The target was the integrase core domain from Eubacteriales.

Target sequence: MHKKPINHKRVERIMQECCLFSKSCKKYICTTDSDHDELIADNLIDRDFTAEEPDSKMLSDTTVITTGQGKLYVAGILDLYGDMPVGIAMSTRNDKKLVMDAFDDMIMRGCGKPGCIIHSDRGSTYCATEYRQLISKHDFLCSMSRKGDCWDNAPMESFWGKMKSEWLSDKYDTIQQAKRDVYEYVWHFYPKERPHETFGYLTPDEFYRQGKNEV

Starting nanobody sequence: QVQLQESGGGLVQAGGSLRLSCTASGRTDSIYDMGWFRQAPGKEREFVATVIWSSDFTDYADSVKGRFTISRDNAKNTVYLQMNSLKPEDTAVYYCAAAAGYGGYRPSYWDYWGQGTQVTVSS

Predicted complex (target, then binder):
């Protein structure tokens, strides 16, 4: 089941719509997180989603899946070189451990390098001291969106949207069923079977691996 | 290259238990998932169980849920399959598999395979 290739004007419109949607979606995520007393990092992305090599610029974000057994929170990390997922963690709790587990997953898979920018919104989990210390320990540069600015995380929001529309079921009875589908999408279907016109119809995994071999 | 060695198979009566183990050697720093598959005579290799290296996530084929338990000892690069309440239909050659990434539920997703260990469950 294949979708039509995405052109540049559609990508620009999606990013614009994501910004407008994010302002209306502050009620879901940003309003509760923006009032906390955690440290805020500078914005090192500033809407520049280009990456000339792998392991240099990454986006991070958390989404939620509702099941009959409750909510499943999914933290993911996307390498902007090829829009390649490089780390994931899932939990019934939306806390600092979740985002730290996703970062650890990425590191254990051999992704990222010193100087890599990792960008998030200003959510309380991403502002946690322990998460910031973990990033610094690996010599990553922490980046965060400005308050109310949805543009800097648009590719990650697009990734979640595709996962939910293309792969996930409308309804899950259990947390386990949801986890199974997320793992299959993130680690197999999306990176290895889903071609993208932007990358010459290479899959994200093919594009990402070519970059690792050339550099 | 990565080498996988299974052990623990054998003959057991229905209702009995066996514990399989599989040890990885070689370039194990590139292995992220390990799992178990099985193949009965004249049938295709089928998924049994998986464990993801960086989490507590485990999953099982419906036919073995509640009876089999997969676990992993990362320090020893070893995965275990505890098989309880064995039935004659569990008779098969059991294969350990490993993936340099996500292994999943299909044999084609897995990069490395052991030579297999026979499990025979008598009535």
């Amino acid at each position: 089941m294949h979708k039509k290739p995405i052109n540049h004007k559609r990508v620009e419109r999606i990013m614009q719509e994501c910004c407008l949607f994010s302002k209306s979606c502050k009620k879901y995520i940003c309003t509760t997180d923006s009032d906390h007393d955690e440290l805020i990092a500078d914005n090192l992305i500033d809407r520049d989603f280009t990456a000339e090599e792998p392991d240099s610029k990454m986006l991070s974000d958390t989404t939620v899946i509702t099941t009959g057994q409750g909510k499943l929170y999914v933290a993911g990390i996307l390498d902007l070189y090829g829009d390649m997922p490089v780390g994931i963690a899932m939990s019934t709790r939306n806390d600092k451990k979740l985002v730290m587990d996703a970062f650890d997953d990425m590191i254990m898979r051999g992704c990222g390098k010193p100087g890599c920018i990792i960008h998030s919104d200003r959510g309380s989990t991403y502002c946690a001291t322990e998460y910031r210390q973990l990033i610094s320990k690996h010599d990553f540069l922490c980046s965060m969106s400005r308050k109310g600015d949805c543009w800097d995380n648009a590719p990650m929001e697009s990734f979640w949207g595709k996962m939910k529309s293309e792969w996930l079921s409308d309804k899950y009875d259990t947390i386990q069923q949801a986890k199974r589908d997320v793992y299959e999408y993130v680690w197999h279907f999306y990176p290895k079977e889903r071609p993208h016109e932007t990358f010459g119809y290479l899959t994200p995994d093919e594009f990402y691996r070519q970059g690792k071999n050339e550099v | 290259q990565v080498q996988l060695q299974e052990s623990g198979g054998g003959l057991v009566q229905a209702g009995g238990s066996l514990r399989l183990s599989c040890t990885a050697s070689g370039r194990t720093d590139s292995i992220y998932d390990m799992g178990w598959f099985r193949q009965a005579p004249g049938k295709e290799r089928e998924f049994v169980a998986t464990v993801i290296w960086s989490s507590d996530f485990t999953d099982y084929a419906d036919s073995v849920k509640g009876r089999f338990t997969i676990s992993r000892d990362n320090a020893k690069n070893t995965v275990y399959l505890q098989m309880n309440s064995l039935k004659p239909e569990d008779t098969a050659v059991y294969y350990c598999a490993a993936a340099a990434g996500y292994g999943g539920y299909r044999p084609s997703y897995w990069d490395y395979w052991g030579q297999g260990t026979q499990v025979t469950v008598s009535s």

All structures and effects on binding were computed rather than measured, and may be mistaken.

The first design made the replacements Phe57Ala and Thr58Asp in the binder's CDR2 (numbering runs sequentially along each chain), and predicted binding was much weaker. Phe57 had rested against the target's Gln176, Lys179 and Tyr183, while the Thr58 backbone hydrogen-bonded to Gln176. The variant had no reliable placement, plausibly because alanine cannot cover a helix surface as a ring does, though the new charge may also have mattered.

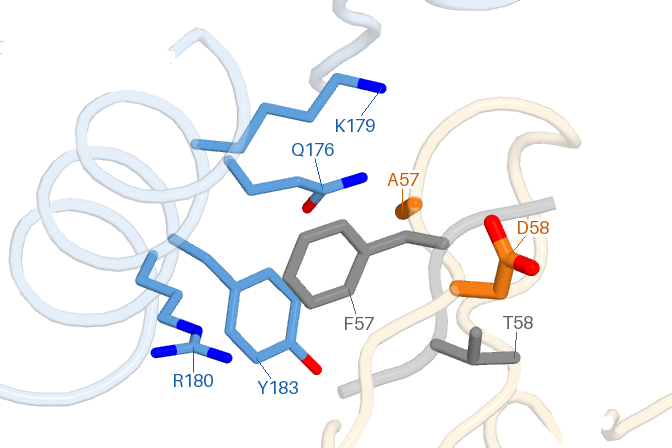
Phe57Ala and Thr58Asp near target Gln176, Lys179 and Tyr183, with old side chains in gray, new ones in orange and target residues in blue. Dashes in these pictures mark polar contacts in a single prediction; the description keeps to bonds found in a majority of the models.

Pairing Phe57Ile with Tyr102Leu in CDR3 gave a far poorer predicted binder than the starting sequence, which remained the working design. Tyr102 had lain against target Tyr183, Glu184, Trp187 and His188, hydrogen-bonding to Glu184. Both new side chains were hydrophobic, yet no dependable complex emerged, suggesting that at least one site needed more than a greasy surface.

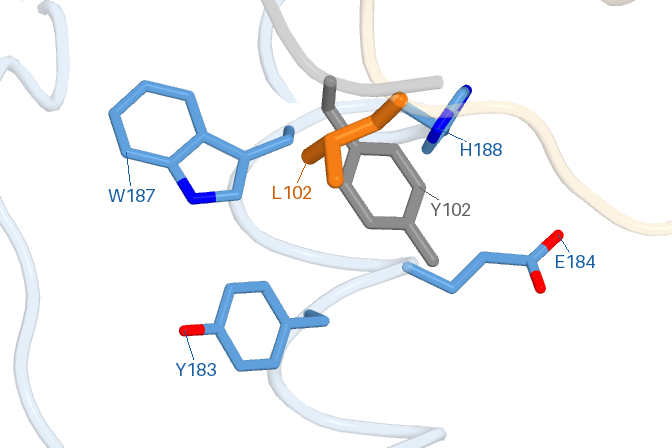
Tyr102Leu beside target Tyr183, Glu184, Trp187 and His188.

With Ile52Ala, Phe57Ile, Asp59Glu and Gly101Glu, predicted affinity fell sharply. Ile52, like Phe57, had contacted target Tyr183, and Asp59 had made a hydrogen bond to Gln176 and a salt bridge to Arg180. Gly101 had only grazed target Arg109. Thinner packing around Tyr183 may have hurt, but the new binding position was too uncertain to tell.

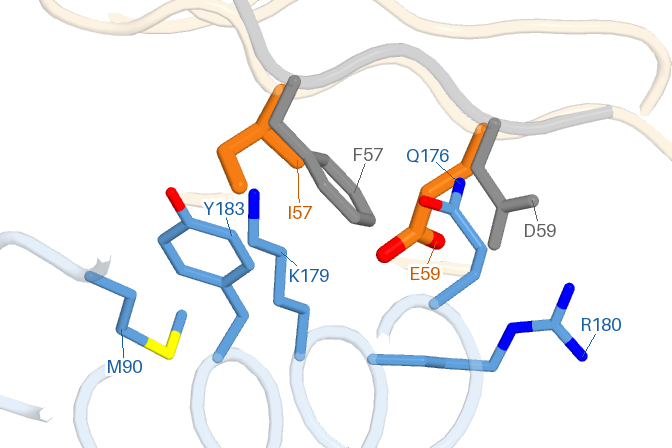
Phe57Ile and Asp59Glu, overlaid on the earlier pose, near target Gln176, Arg180 and Tyr183.

Ser54Tyr and Ser55Gln, both in CDR2, made predicted binding much stronger. Position 54 traded a hydrogen bond with target Asp105 for packing against Met108, a contact that binder Trp53 lost. Ser55 had scarcely reached target Tyr183, whereas the longer glutamine hydrogen-bonded to Tyr183, Asp105 and the Ile88 backbone. An amide both donates and accepts hydrogen bonds, which probably suited this polar cluster, though neither replacement was tested alone.

Elsewhere, binder Tyr32 exchanged its hydrogen bond to the target's Arg109 backbone for bonds to Asp105 and the Arg109 side chain, and binder Arg106 gained a salt bridge to Glu193. This became the working design.

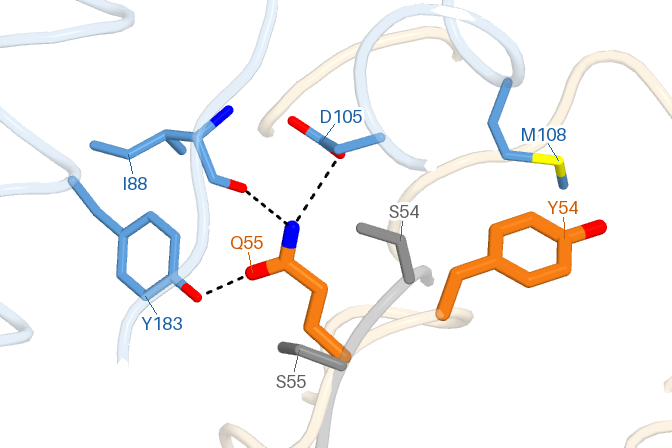
Ser55Gln and Ser54Tyr with target Ile88, Asp105, Met108 and Tyr183.

The next design carried Tyr102Thr, Gly103Ser, Gly104Ser and Tyr105Leu, and the modelled interface deteriorated severely. It lost the Tyr102 ring as well as Tyr105, which had leaned on target Arg180 and Glu184. The glycines had made only glancing contact, but may have allowed a CDR3 turn that serines disfavor. No convincing bound arrangement was found.

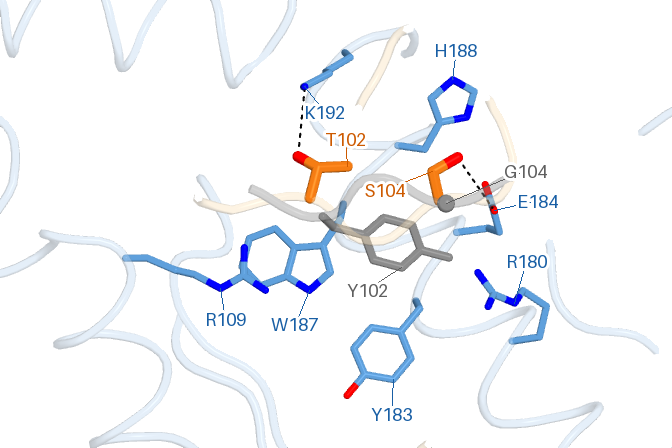
Tyr102Thr and Gly104Ser near target Tyr183, Glu184, Trp187 and His188.

Predicted affinity dropped steeply with Tyr102Arg and Arg106Leu. The binder shifted, and Arg102 formed a salt bridge with target Asp105 while lying against Trp187 and the similarly charged Arg109. Leu106 had no lasting contact in place of the bridge to target Glu193. Although contacts appeared elsewhere, binder Tyr32 lost its hydrogen bonds and Gln55 lost its bond to Tyr183, so the new salt bridge seems to have been a poor trade.

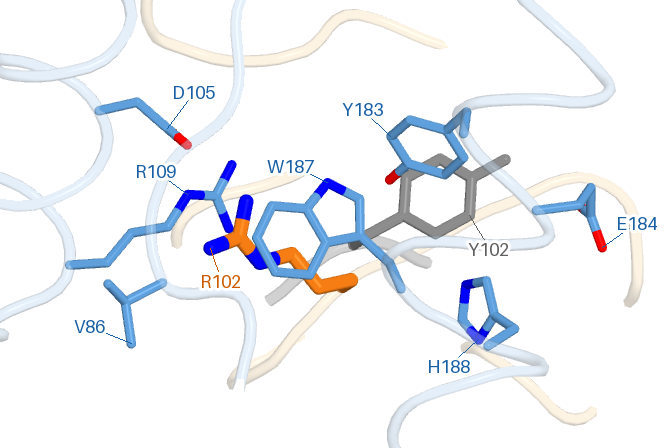
Tyr102Arg among target Asp105, Arg109, Tyr183 and Trp187.

A design combining Tyr32Leu, Tyr54Glu, Asp59Gly and Gly101Thr was expected to be a much weaker binder. It could not be positioned with any certainty. Leucine cannot reproduce the CDR1 tyrosine's side-chain hydrogen bonds to target Asp105 and Arg109, glutamate is an unlikely partner for Met108, and glycine offers Arg180 no charge. Any of these could have contributed.

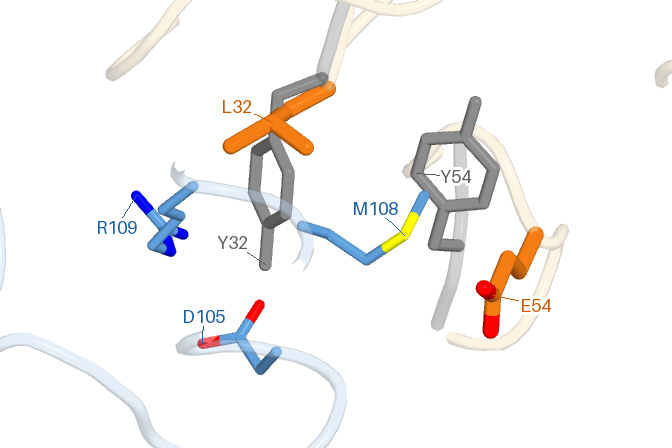
Tyr32Leu and Tyr54Glu, superimposed on the earlier pose, with target Asp105, Met108 and Arg109.

When Gly101Thr was paired with Tyr105Arg in CDR3, the modelled interface improved. Thr101 only brushed target Arg109, Trp187, His188 and Lys192, and Arg105 sat against Arg180 despite their like charges, so direct contacts explained little. The benefit may have been indirect: binder Tyr32 gained packing and a hydrogen bond with target Trp187, and Arg106 moved its salt bridge from Glu193 to Glu184. Hydrogen bonds from Tyr32 to Arg109 and from Tyr102 to Glu184 were lost. Both replacements were carried forward.

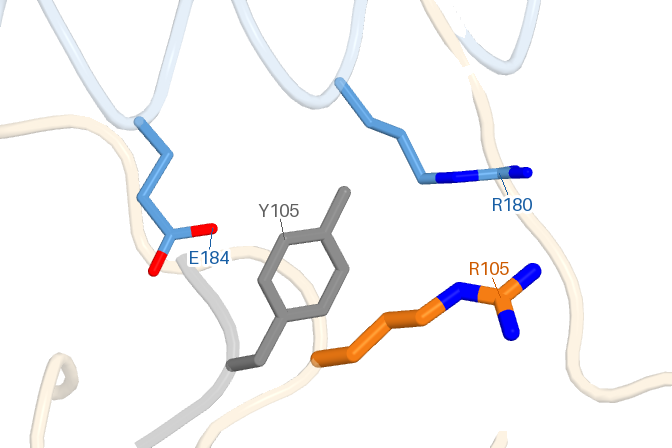
Tyr105Arg beside target Arg180 and Glu184.

Asp29Ser, Asp33Ser, Ile52Leu and Trp110Tyr together produced a better predicted binder. Leu52 lay against target Tyr183 as isoleucine had, and the other replaced positions made no stable target contact before or after. Binder Tyr102 stopped packing against Glu184. These contacts did not account for the gain, but all four replacements joined the working design.

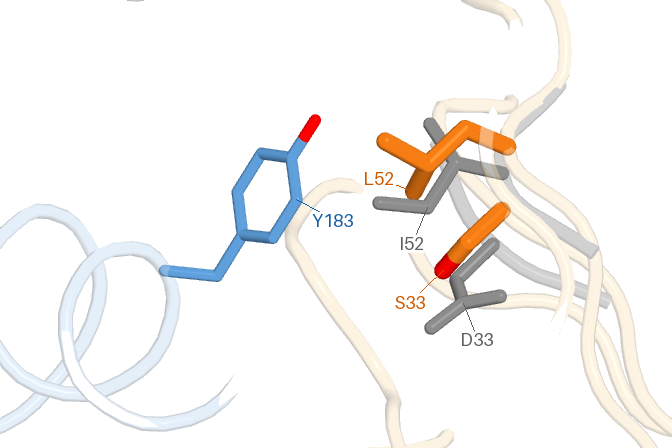
Ile52Leu and Asp33Ser with target Tyr183.

After Tyr54Arg, Thr101Ile, Tyr102Leu and Arg105Asn, predicted binding was far weaker. The rings that had covered target Met108 (Tyr54) and Tyr183 and Trp187 (Tyr102) were gone. That loss was a plausible cause, although there was no trustworthy complex to inspect.

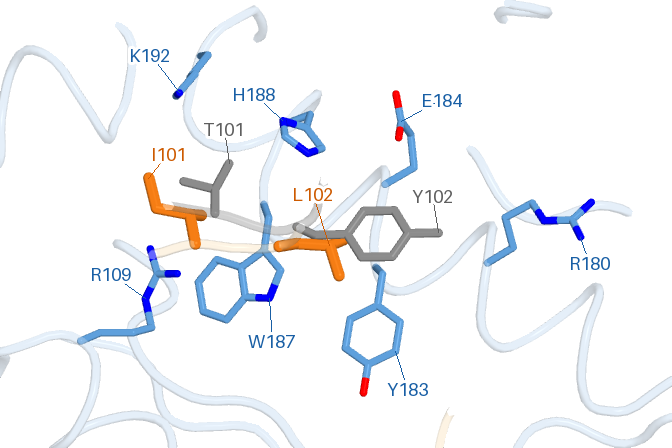
Tyr102Leu and Thr101Ile near target Tyr183, Trp187, His188 and Lys192.

The modelled interface deteriorated greatly with Tyr32Gln, Phe57Glu, Thr101Tyr and Tyr102Met. This design removed aromatic side chains from every CDR, including Tyr32 and Tyr102 at target Trp187, and its placement was unresolved. A new ring at position 101, which had been only marginally in contact, apparently could not compensate.

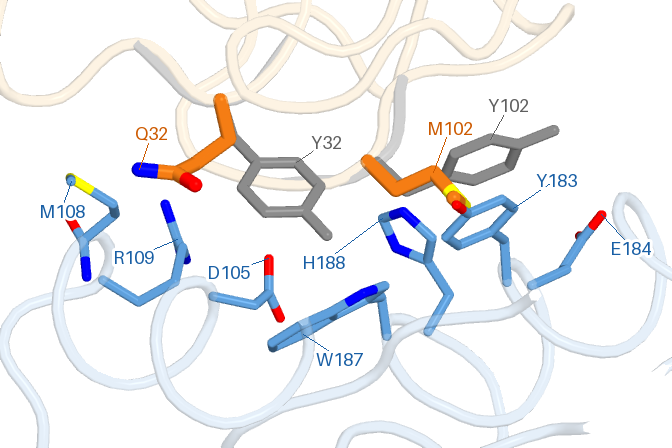
Tyr102Met and Tyr32Gln, overlaid on the earlier pose, near target Asp105, Arg109, Tyr183 and Trp187.

Introducing Gln55Trp, Asp59Trp, Tyr102Glu and Tyr109Lys made predicted affinity fall a long way. Bulky tryptophans replaced the binder's polar links to target Asp105 and Arg180. Tyr109 had by now been hydrogen-bonding to target Glu184 and resting against it and His188. Lysine might in principle pair with Glu184, but no credible binding mode emerged for this combination.

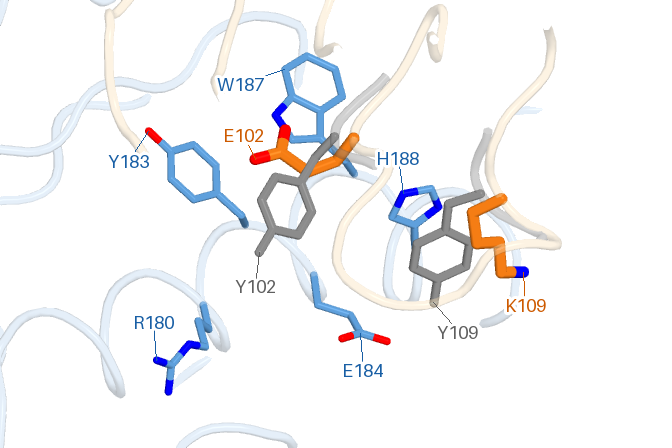
Tyr102Glu and Tyr109Lys, placed on the earlier pose, beside target Glu184, Trp187 and His188.

Thr101Phe with Tyr102Trp yielded a poorer predicted binder. Phe101 packed against target Arg109, Trp187 and Lys192, while Trp102 kept the tyrosine's contacts, including its backbone hydrogen bond to His188, and added Glu184. More contact thus did not guarantee a better prediction, and the contacts left the decline unexplained. It was milder than in designs with nonaromatic residues at 102, hinting that a ring mattered there.

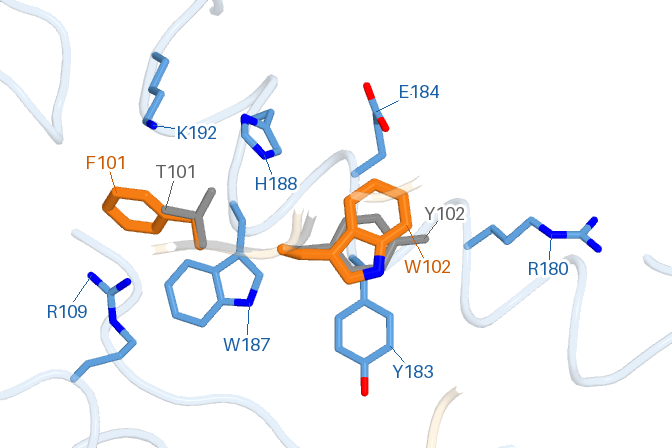
Tyr102Trp and Thr101Phe with target Arg109, Tyr183, Trp187 and Lys192.

With Tyr32Asp and Asp59Tyr, the nanobody was expected to bind much more weakly. It adopted a different pose, with Asp32 salt-bridged to target Lys162 and Tyr59 against Arg47 and Trp151. In the old pose, Asp32 would probably have faced the negative Asp105, and Tyr59 could not have kept the salt bridge to Arg180, which may explain the move.

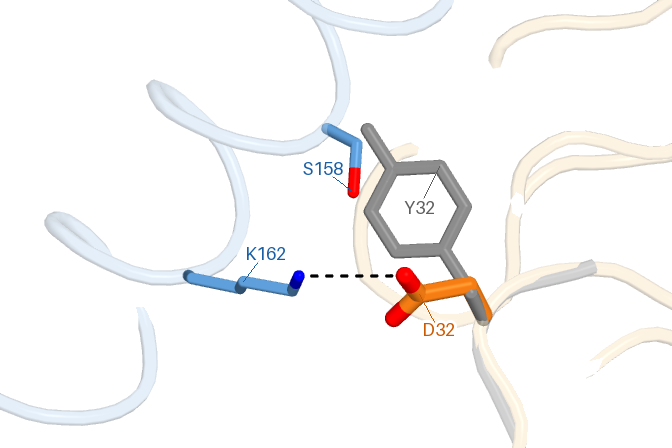
Tyr32Asp near target Ser158 and Lys162, with the old binder laid onto the new pose.

Phe57Ser, Tyr102Ser, Arg105Glu and Tyr109Gln left predicted binding greatly weakened. Polar side chains replaced rings along the target's helical surface from Gln176 to His188, and the binder found no well-defined position. Glu105 removed the like-charge pairing with target Arg180, but any benefit was apparently outweighed.

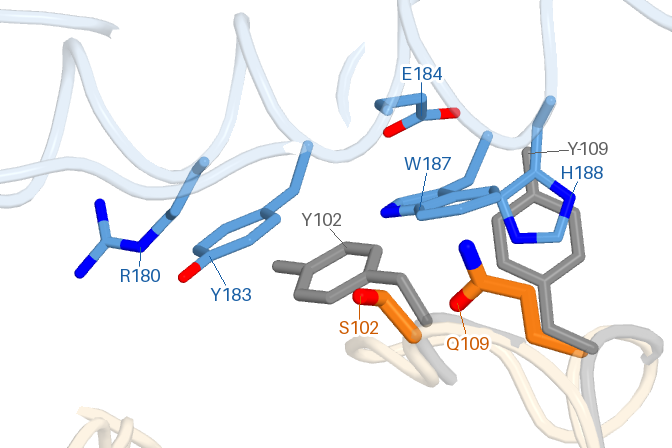
Tyr102Ser and Tyr109Gln, superimposed on the earlier pose, near target Tyr183, Glu184, Trp187 and His188.

Predicted affinity was essentially unchanged by Ala100Ser and Arg105Tyr, and neither was kept. Ser100 lightly touched target Arg109, where alanine had made no steady contact. Tyr105 just reached target Glu184, and although Arg105 no longer neighbored Arg180, binder Lys65 now did. Restoring tyrosine at little apparent cost suggested that the earlier gain from Gly101Thr and Tyr105Arg did not depend on arginine, though other residues had also changed.

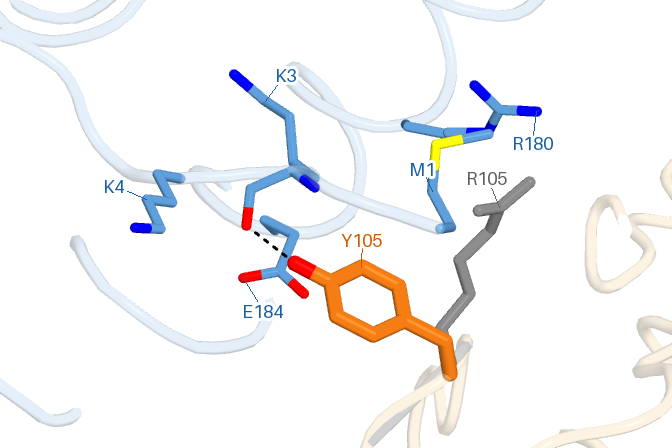
Arg105Tyr with target Arg180 and Glu184.

A design with Gln55Trp, Phe57Trp, Arg106Ser and Tyr109Asn was a much poorer predicted binder. It gave up the hydrogen-bonding amide of Gln55 and the Arg106 and Tyr109 side chains that had held target Glu184. With those losses and no reliable placement, it could not show whether position 57 tolerated a larger ring.

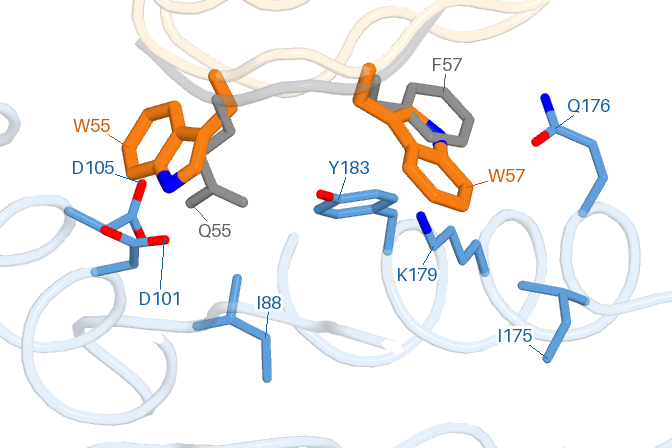
Gln55Trp and Phe57Trp, overlaid on the earlier pose, near target Ile88, Asp105, Lys179 and Tyr183.

The best design overall carried Asp29Ser, Asp33Ser, Ile52Leu, Ser54Tyr, Ser55Gln, Gly101Thr, Tyr105Arg and Trp110Tyr. Its interface was modelled with confidence, and it was expected to be a much stronger binder than the starting nanobody.

Final sequence: QVQLQESGGGLVQAGGSLRLSCTASGRTSSIYSMGWFRQAPGKEREFVATVLWYQDFTDYADSVKGRFTISRDNAKNTVYLQMNSLKPEDTAVYYCAAAATYGGRRPSYYDYWGQGTQVTVSS

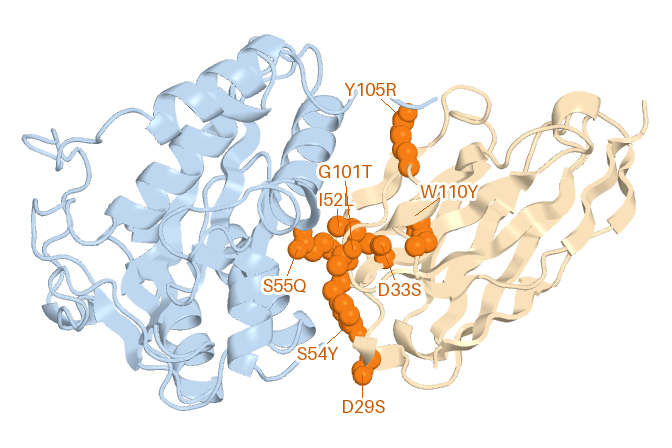
The whole final complex, with the target in pale blue, the binder in pale orange and side chains that differ from the start as orange spheres.

The predictions favored a binder that laid aromatic rings against the target's helices: Tyr32 at Asp105, Arg109 and Trp187; Tyr54 at Met108; Phe57 at Gln176, Lys179 and Tyr183; Tyr102 at Tyr183 and Trp187; and Tyr109 at Glu184 and His188. An aliphatic residue at binder position 52 added packing against Tyr183. Around these, they favored matched polar partners, with Gln55 linking target Ile88, Asp105 and Tyr183, a negative Asp59 facing Arg180, and a positive Arg106 facing Glu184. Binder position 101 accommodated threonine, and 105 accepted arginine or tyrosine.

They disfavored designs that replaced the rings at 32, 57, 102 or 109 with aliphatic, polar or charged side chains, gave up Gln55 or Asp59, or added bulk at 101 and 102. Because replacements always came in groups, these preferences were better supported as a pattern than as rules for any single residue.